# Design review: a nanobody against a bacterial Activator of Hsp90 ATPase homologue

The target was the bacterial Activator of Hsp90 ATPase homologue 1/2-like C-terminal domain-containing protein.

Target sequence: MPKTIKQSVVLKGSPHQVYEMLMDEKIHAAFTGAGAKISRKKGGKFTAWDDYIEGTNLELVPDEKIVQKWRASDWPEGEYSEATFEMEKTKGGTKLTFTQTGMPDGNYADIKKGWVEFYWEPMEKFLGK

Starting nanobody, numbered sequentially along the chain: QVQLVESGGGLVQAGGSLRLSCAVSGRAFINLTFGWFRQAPGKEREFVAGIRSRSGSTYVADSAKGRFTISRDNAKNSVYLQMDSLKPEDTALYYCAARYYFGSSIPVDEKSYRYWGQGTQVTVSS

Modelled complex:
């Protein structure tokens, strides 16, 4: 049975701010520390971390939802996950709910911690100082 | 795109110390995972120590535990291997290696690393 990552974090910014951090290539590069090129269109391609990460936008609902085919270059050829980011406004800012399915076998625990280390924590620092 | 340049090797007597440096050119130092590997004559290349730039987390192979310390300086885009209490068996060509890795561990397999320096020789005499 394939494993599913599901994580939630409350970020001290609006849904628009969180959406833009994930979709604006300059803001994405600023908090991750590496270059990104991100199409803002359904079906458009993206890269992050200087091409280490790549994929395709499957669904984009501004300020609410991002669904992407997503892989790292060290994954077996042709293997993509589906990564879903959902943003809800809350009194504390934005509740970001992240779901990912289809990761390579044996990488689940490592990838799950990777999202915390490389995305949620840097995003919190970027927004909250 | 990532280039690695090692320095600090040389000849030292047993019991002595050396500090190896790995200078990294490129934009993405903070997201890299680093490993020091070594290859003694007639032997396979082996993992010595590794570090994750962002967290600073380290892992040191059993053969080097307690004697070698790996560190990084994010402002200088550099990784260091401090080698103390050197033994003749530490004689080897030492390589700095790096990779992007979306995960929390430090891979120890040399085939997991994409970027390699040319190596710096460490020779420990009796």
């Amino acid at each position: 049975m394939p494993k599913t990552i599901k994580q939630s974090v409350v970020l001290k910014g609006s849904p628009h701010q969180v959406y833009e951090m994930l979709m604006d290539e300059k803001i994405h590069a600023a908090f991750t520390g590496a270059g990104a090129k991100i199409s803002r269109k359904k079906g458009g391609k993206f890269t992050a971390w200087d091409d280490y990460i790549e994929g395709t936008n499957l669904e984009l609902v501004p300020d609410e939802k991002i669904v992407q085919k997503w892989r790292a270059s060290d994954w077996p050829e042709g293997e993509y996950s589906e990564a879903t980011f959902e943003m809800e406004k809350t009194k504390g800012g934005t509740k970001l709910t992240f779901t990912q399915t289809g990761m390579p076998d044996g990488n689940y625990a490592d990838i799950k911690k990777g999202w915390v280390e490389f995305y949620w924590e840097p995003m919190e620092k970027f927004l909250g100082k | 795109q990532v280039q690695l340049v090692e320095s600090g090797g040389g000849l030292v007597q047993a019991g002595g110390s050396l500090r190896l440096s790995c200078a990294v050119s490129g934009r993405a130092f903070i997201n890299l995972t680093f490993g020091w590997f070594r290859q003694a004559p007639g032997k396979e290349r082996e993992f010595v120590a590794g570090i994750r730039s962002r967290s600073g987390s380290t892992y040191v192979a059993d053969s080097a535990k307690g004697r070698f310390t790996i560190s990084r300086d994010n402002a200088k885009n550099s990784v260091y291997l401090q080698m103390d209490s050197l033994k003749p068996e530490d004689t080897a060509l030492y390589y700095c290696a790096a990779r992007y890795y979306f995960g929390s561990s430090i891979p120890v397999d040399e085939k997991s690393y994409r970027y390699w320096g040319q190596g710096t020789q460490v020779t420990v005499s009796s």

All structures and outcomes here were predicted rather than measured, and real binding may differ.

## 1. R99I

R99I was predicted to bind worse than the starting design, which remained the template. In the binder's CDR3, Arg99 had formed a salt bridge with Asp74 in a target loop. The shorter, uncharged isoleucine only grazed target Tyr52. Binder Tyr101 came to rest against Asp74, but this apparently did not replace the charge pair.

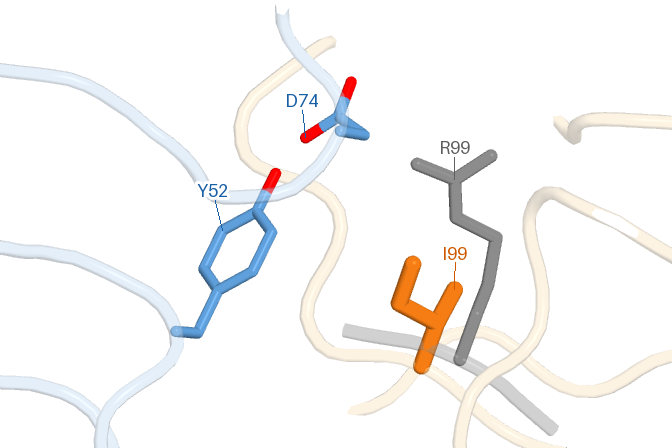
R99I beside target Tyr52 and Asp74, with the old side chain gray, the new one orange and target residues blue. Here and below, any dashes link polar atoms that lie close in one sampled model; the discussion ignores those that don't recur across predictions.

## 2. N31H

The CDR1 mutation N31H was predicted to be deleterious. Like the asparagine, histidine hydrogen-bonded to the backbone of target Thr32 and lay against Trp49, so the contacts did not explain the decline.

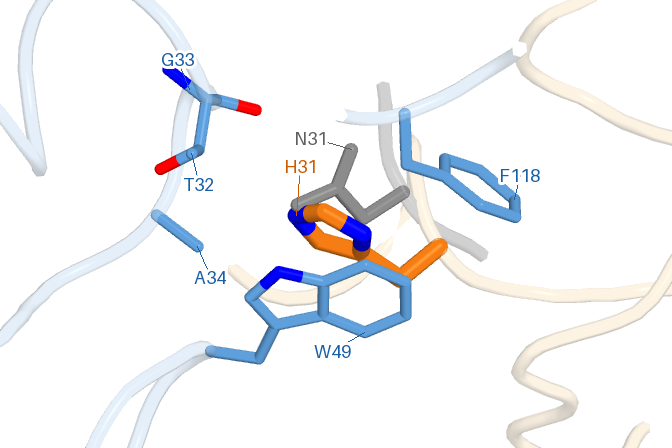
N31H with target Thr32, Gly33, Ala34, Trp49 and Phe118.

## 3. Y100R, F102V and G103S

Together, Y100R, F102V and G103S were predicted to be strongly deleterious. In the template's CDR3, Tyr100 lay against target Trp49, Asp50 and Tyr52, while Phe102 sat in a largely aromatic pocket that included target Trp49, Trp70, Ile111, Trp115, Phe118 and Tyr119. Binder Gly103 made only marginal contact. The candidate could not be placed reliably on the target. Loss of the aromatic rings was a plausible cause, though no single mutation could be blamed.

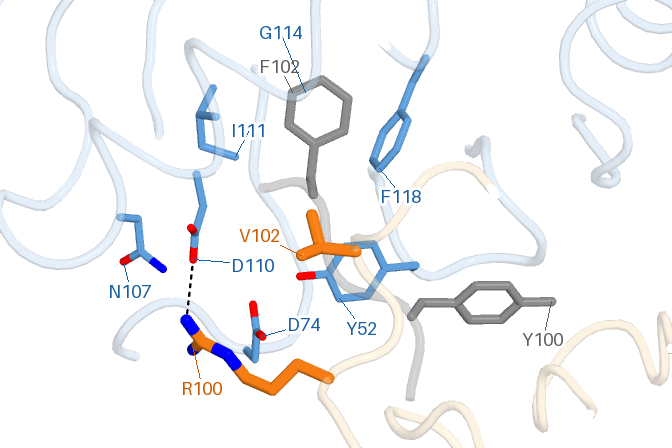
F102V and Y100R among target residues including Tyr52, Asp74, Ile111 and Phe118.

## 4. Y100T

With Y100T alone, the nanobody was predicted to bind far worse. The binder's tyrosine had combined broad packing against target Trp49 and Tyr52 with a hydrogen bond to Asp50, and without it no dependable binding arrangement emerged. Threonine also carries a hydroxyl, but probably lacked the reach and flat surface to do either job.

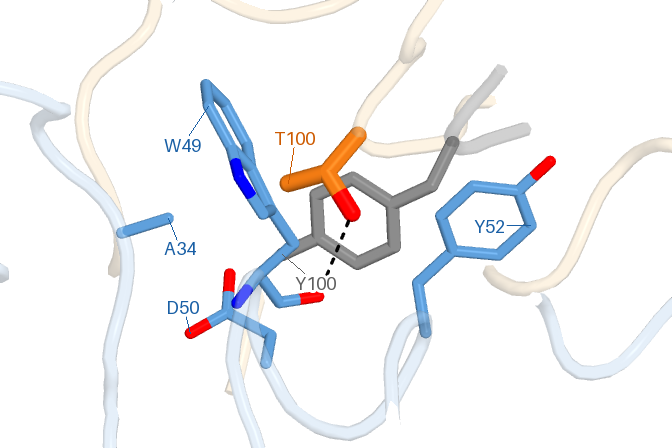
Y100T with target Ala34, Trp49, Asp50 and Tyr52.

## 5. N31I, R99L and F102Q

The candidate carrying N31I, R99L and F102Q was predicted to bind far worse, and its position on the target was uncertain. It gave up the binder's amide near target Thr32, the positive charge facing target Asp74, and the ring in the aromatic pocket. Burying a polar glutamine among hydrophobic residues is generally costly, but its share of the loss was not isolated.

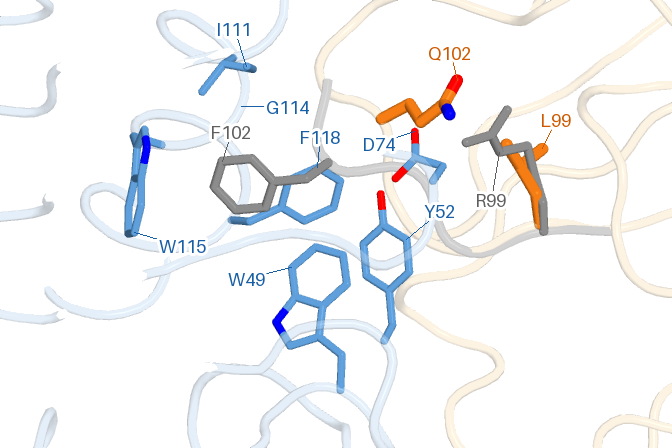
F102Q and R99L, laid onto the template's pose, with target residues including Trp49, Asp74, Trp115 and Phe118.

## 6. F102P

F102P was predicted to be strongly deleterious. Besides filling the pocket, binder Phe102 had hydrogen-bonded through its backbone to target Tyr52. Proline offers much less hydrophobic surface, has no backbone NH and restricts loop shape. Any of these could have mattered, and the modelled complex was too uncertain to tell them apart.

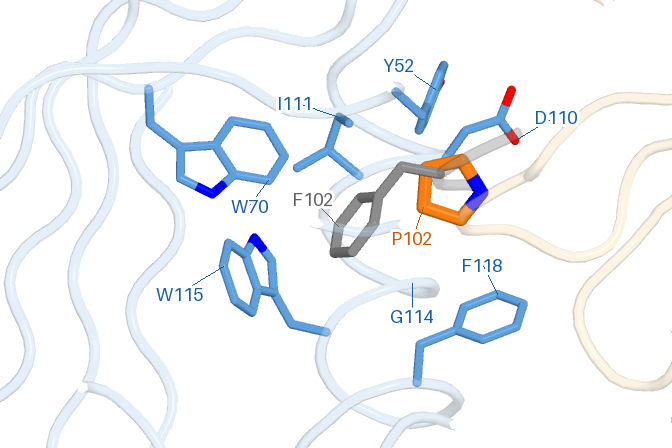
F102P amid target residues including Tyr52, Trp70, Ile111, Trp115 and Phe118.

## 7. N31S and S104T

The pair N31S and S104T was predicted to be beneficial, and this candidate became the template. Binder Ser31 kept the hydrogen bond to the backbone of target Thr32 but no longer leaned on Trp49. In CDR3, Thr104 preserved the serine's backbone and side-chain hydrogen bonds to target Asp110 and its contact with Lys113. Threonine's branched side chain may have steadied the loop, but the contacts showed no clear reason for the gain, and neither mutation was tried alone.

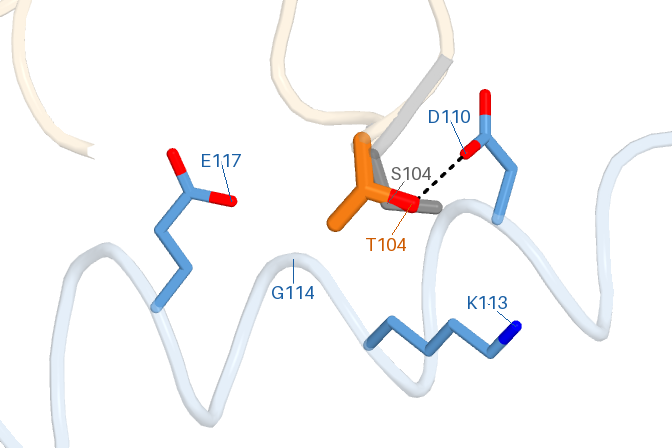
S104T beside target Asp110, Lys113, Gly114 and Glu117.

## 8. R54N and Y101L

Predicted binding was far worse with R54N and Y101L. In CDR2, Arg54 had reached the backbone of target Thr32 and lain along Glu117, Phe118 and Pro122, whereas the shorter asparagine only hydrogen-bonded to Glu117. Leucine at binder position 101 could not keep the tyrosine's hydrogen bond to target Asp110.

Binder Arg52 also lost its hold on target Glu117 and Phe118, and binder Ser31 its bond to Thr32. The combination therefore seemed to disturb the interface well beyond the mutated residues.

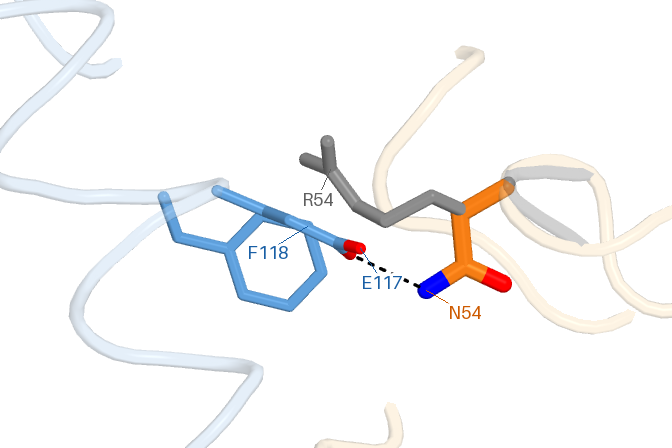
R54N with target Glu117 and Phe118, the old binder laid onto the new pose.

## 9. S105P

A strongly deleterious effect was predicted for S105P. Ser105 in CDR3 had hydrogen-bonded to target Asp110 through both backbone and side chain. Proline can donate neither bond, and it found no lasting contact. CDR2 suffered too: Arg52 parted from target Glu117 and Phe118, and Arg54 from the backbone of target Thr32. In this template, the serine may have helped set the angle of the whole binder.

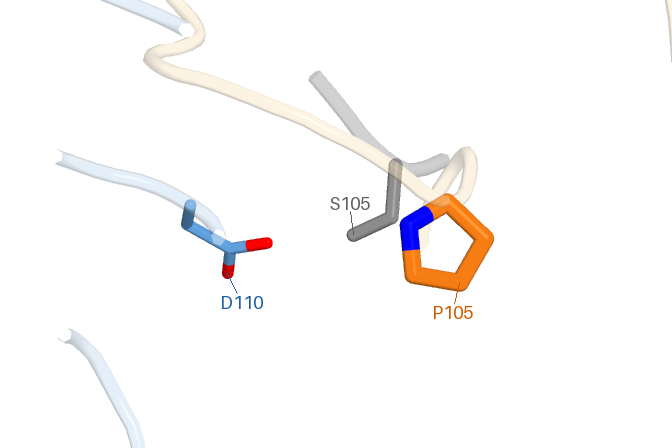
S105P next to target Asp110.

## 10. S55D, Y101A and S105P

The candidate combining S55D, Y101A and S105P was predicted to bind better and became the template. Binder position 101 exchanged a hydrogen bond to target Asp110 for alanine packing against Phe118. Binder Pro105 only brushed Asp110, and Asp55 in CDR2 sat near target Glu117, normally an unfavorable pairing of like charges.

Other contacts shifted. Binder Ser31 settled against target Trp49 and Phe118, and binder Arg99 gained a hydrogen bond to target Tyr52. The binder's Ser31 and Arg54 released the Thr32 backbone, and its Arg52 left Phe118. Since S105P alone had been strongly deleterious, its partners probably allowed a different fit that depended less on Asp110, although their separate contributions were unknown.

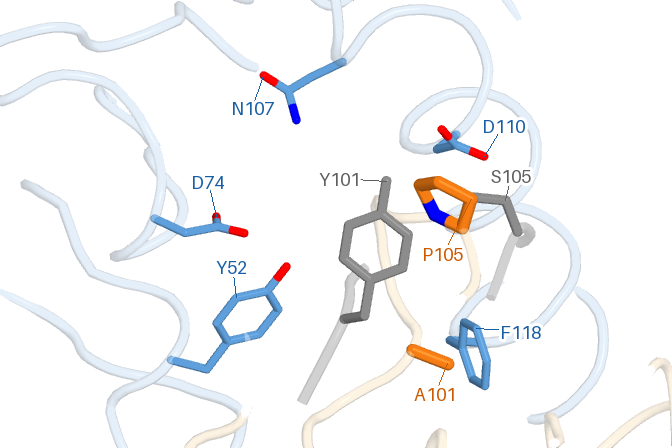
Y101A and S105P with target Tyr52, Asp74, Asn107, Asp110 and Phe118.

## 11. T104Y and R114V

T104Y with R114V was predicted to be strongly deleterious. Binder Thr104 by now only skimmed target Asp110, and tyrosine there made a backbone hydrogen bond to it and contacted target Lys113. However, valine removed the hydrogen bond from binder Arg114 to the backbone of target Asp50, and binder Phe102 lost its backbone bond to target Tyr52. The losses around Asp50 and Tyr52 apparently outweighed the gains on the helix.

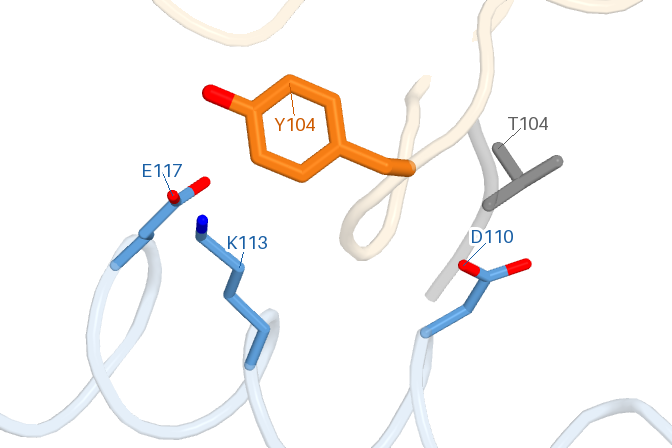
T104Y with target Asp110, Lys113 and Glu117, the old binder laid onto the new pose.

## 12. R54K

R54K was predicted to be beneficial and was carried into the template. Like the arginine just before it, this CDR2 lysine formed a salt bridge with target Glu121, hydrogen-bonded to the backbone of Glu117 and lay against Glu117 and Phe118. A long, positive side chain suited this acidic stretch of helix, but the matching contacts did not reveal why lysine was preferred.

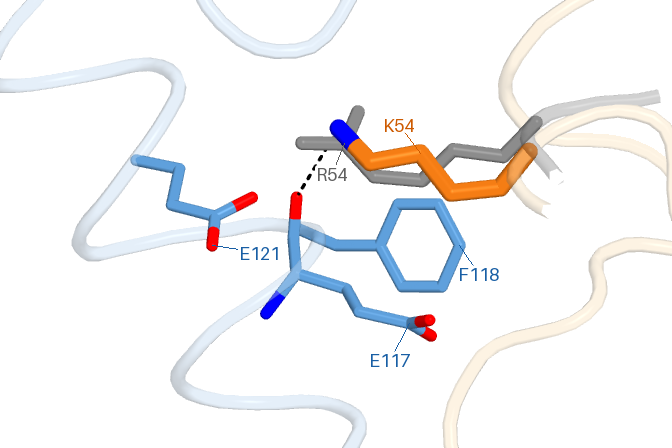
R54K beside target Glu117, Phe118 and Glu121.

## 13. R27K and G103K

With R27K and G103K, the candidate was predicted to bind far worse. Arg27 in CDR1 had hydrogen-bonded to the backbone of target Ala30, and the backbone of binder Gly103 to target Asn107. Both lysines made only glancing contact. Binder Thr104 regained hydrogen bonds to target Asp110, but the template's salt bridge from binder Asp55 to target Lys113 disappeared, as did some packing on target Phe118 and Tyr52. A long side chain replacing glycine may have displaced CDR3, though that mutation was not isolated.

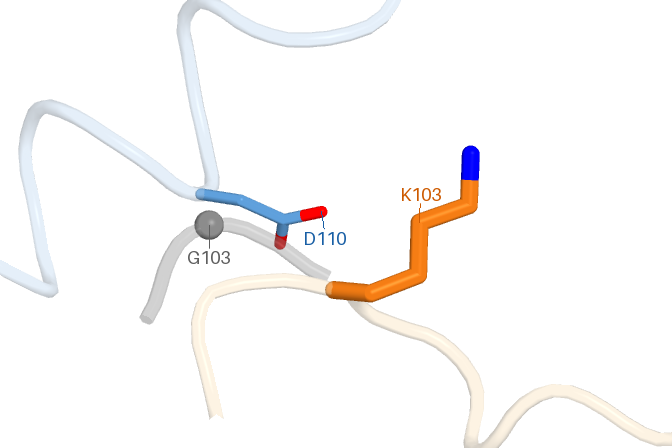
G103K near target Asp110, the old binder laid onto the new pose.

## 14. P105W

P105W was predicted to bind far worse than the template. Binder Pro105 had by this stage settled against target Asp110, which the much larger tryptophan scarcely met. Despite some new packing by binder Arg27 and Thr104, CDR2 lost both the Lys54 contact with target Phe118 and the Asp55 salt bridge with target Lys113. This arrangement of the loop seemed to favor a compact residue.

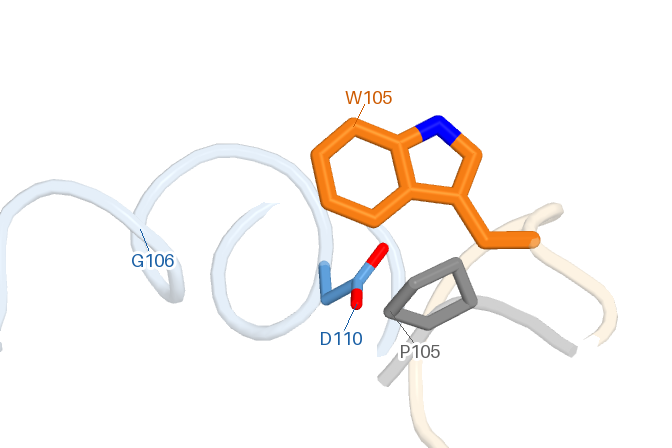
P105W with target Gly106 and Asp110.

## 15. F102Y and T104I

The mutations F102Y and T104I were predicted to be strongly deleterious together. Binder Tyr102 lay outside the pocket that phenylalanine had filled, resting instead on target Lys113, Glu117 and Phe118, with a backbone hydrogen bond to Asp110. Binder Ile104 also contacted Lys113. The pocket may have had no room or partner for the added hydroxyl, but the isoleucine could also have contributed to the shift.

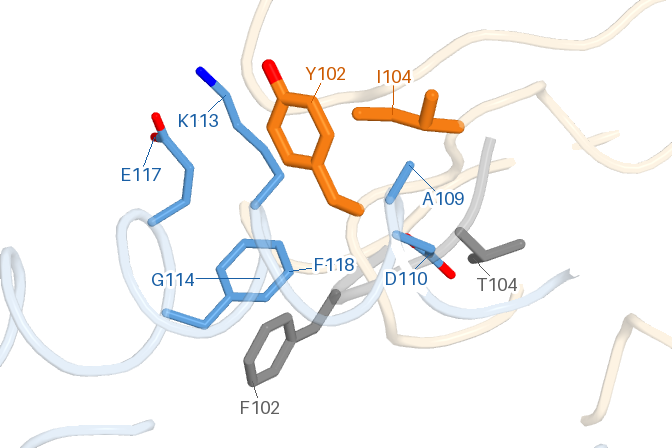
F102Y and T104I with target residues including Asp110, Lys113, Glu117 and Phe118, the old binder laid onto the new pose.

## 16. R27T and S31T

Worse binding was predicted for the CDR1 pair R27T and S31T. Binder Thr27 hydrogen-bonded to the target backbone at Gly33 instead of Ala30, while binder Thr31 kept its contact with target Trp49 but not Phe118. In CDR3, Tyr100 lost its packing on target Tyr52, and Gly103 its bond to target Asn107. This suggested that changes in CDR1 could alter how CDR3 was seated.

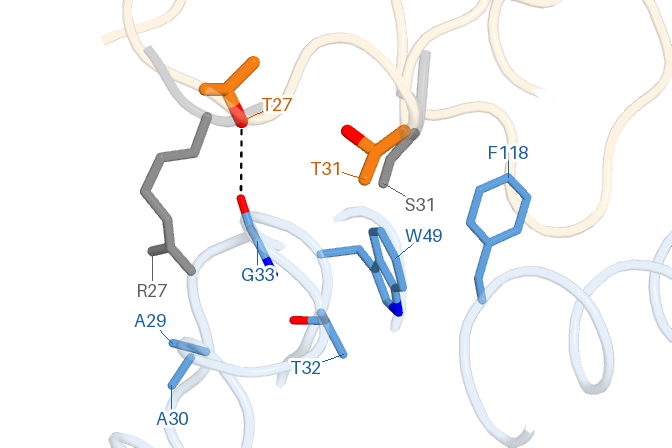
S31T and R27T with target residues including Ala30, Gly33, Trp49 and Phe118.

## The final design

The best design was candidate 12, which carried N31S, R54K, S55D, Y101A, S104T and S105P. It was predicted to bind far better than the starting nanobody, and its interface was modelled with confidence.

Final sequence: QVQLVESGGGLVQAGGSLRLSCAVSGRAFISLTFGWFRQAPGKEREFVAGIRSKDGSTYVADSAKGRFTISRDNAKNSVYLQMDSLKPEDTALYYCAARYAFGTPIPVDEKSYRYWGQGTQVTVSS

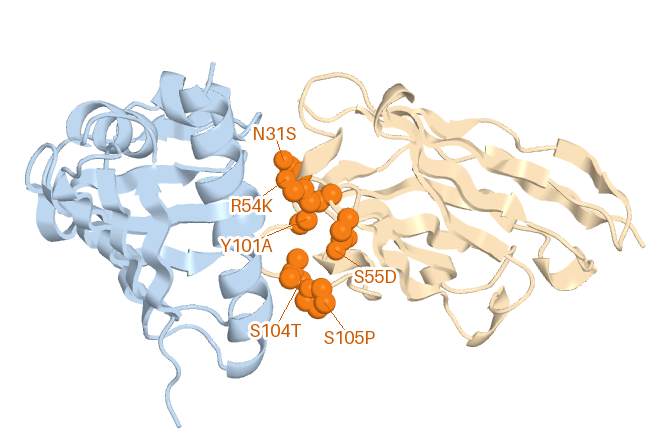
The whole final complex, with the target pale blue, the binder pale orange and side chains that differ from the start as orange spheres.

## What this target wants from a binder

The predictions favored an aromatic core in CDR3: Phe102 in the pocket lined by target Trp49, Trp70, Ile111, Trp115, Phe118 and Tyr119, and Tyr100 against target Trp49, Asp50 and Tyr52. Every candidate that replaced either binder residue was predicted to bind far worse.

Around that core, they favored long, positive side chains facing acidic ones, with binder Arg99, Arg52 and Lys54 paired with target Asp74, Glu117 and Glu121, respectively. Binder Asp55 complemented target Lys113, while binder Arg27 and Arg114 hydrogen-bonded to the target backbone.

Compact residues were favored at binder positions 31, 101 and 103 to 105, though much of that evidence came from combined mutations. Pro105 was favored only in the company of Asp55 and Ala101, so these are best treated as a set. The predictions argued against adding bulk beside Phe102, removing the surrounding positive charges, or gaining hydrogen bonds to target Asp110 at the expense of the pocket and its neighboring contacts.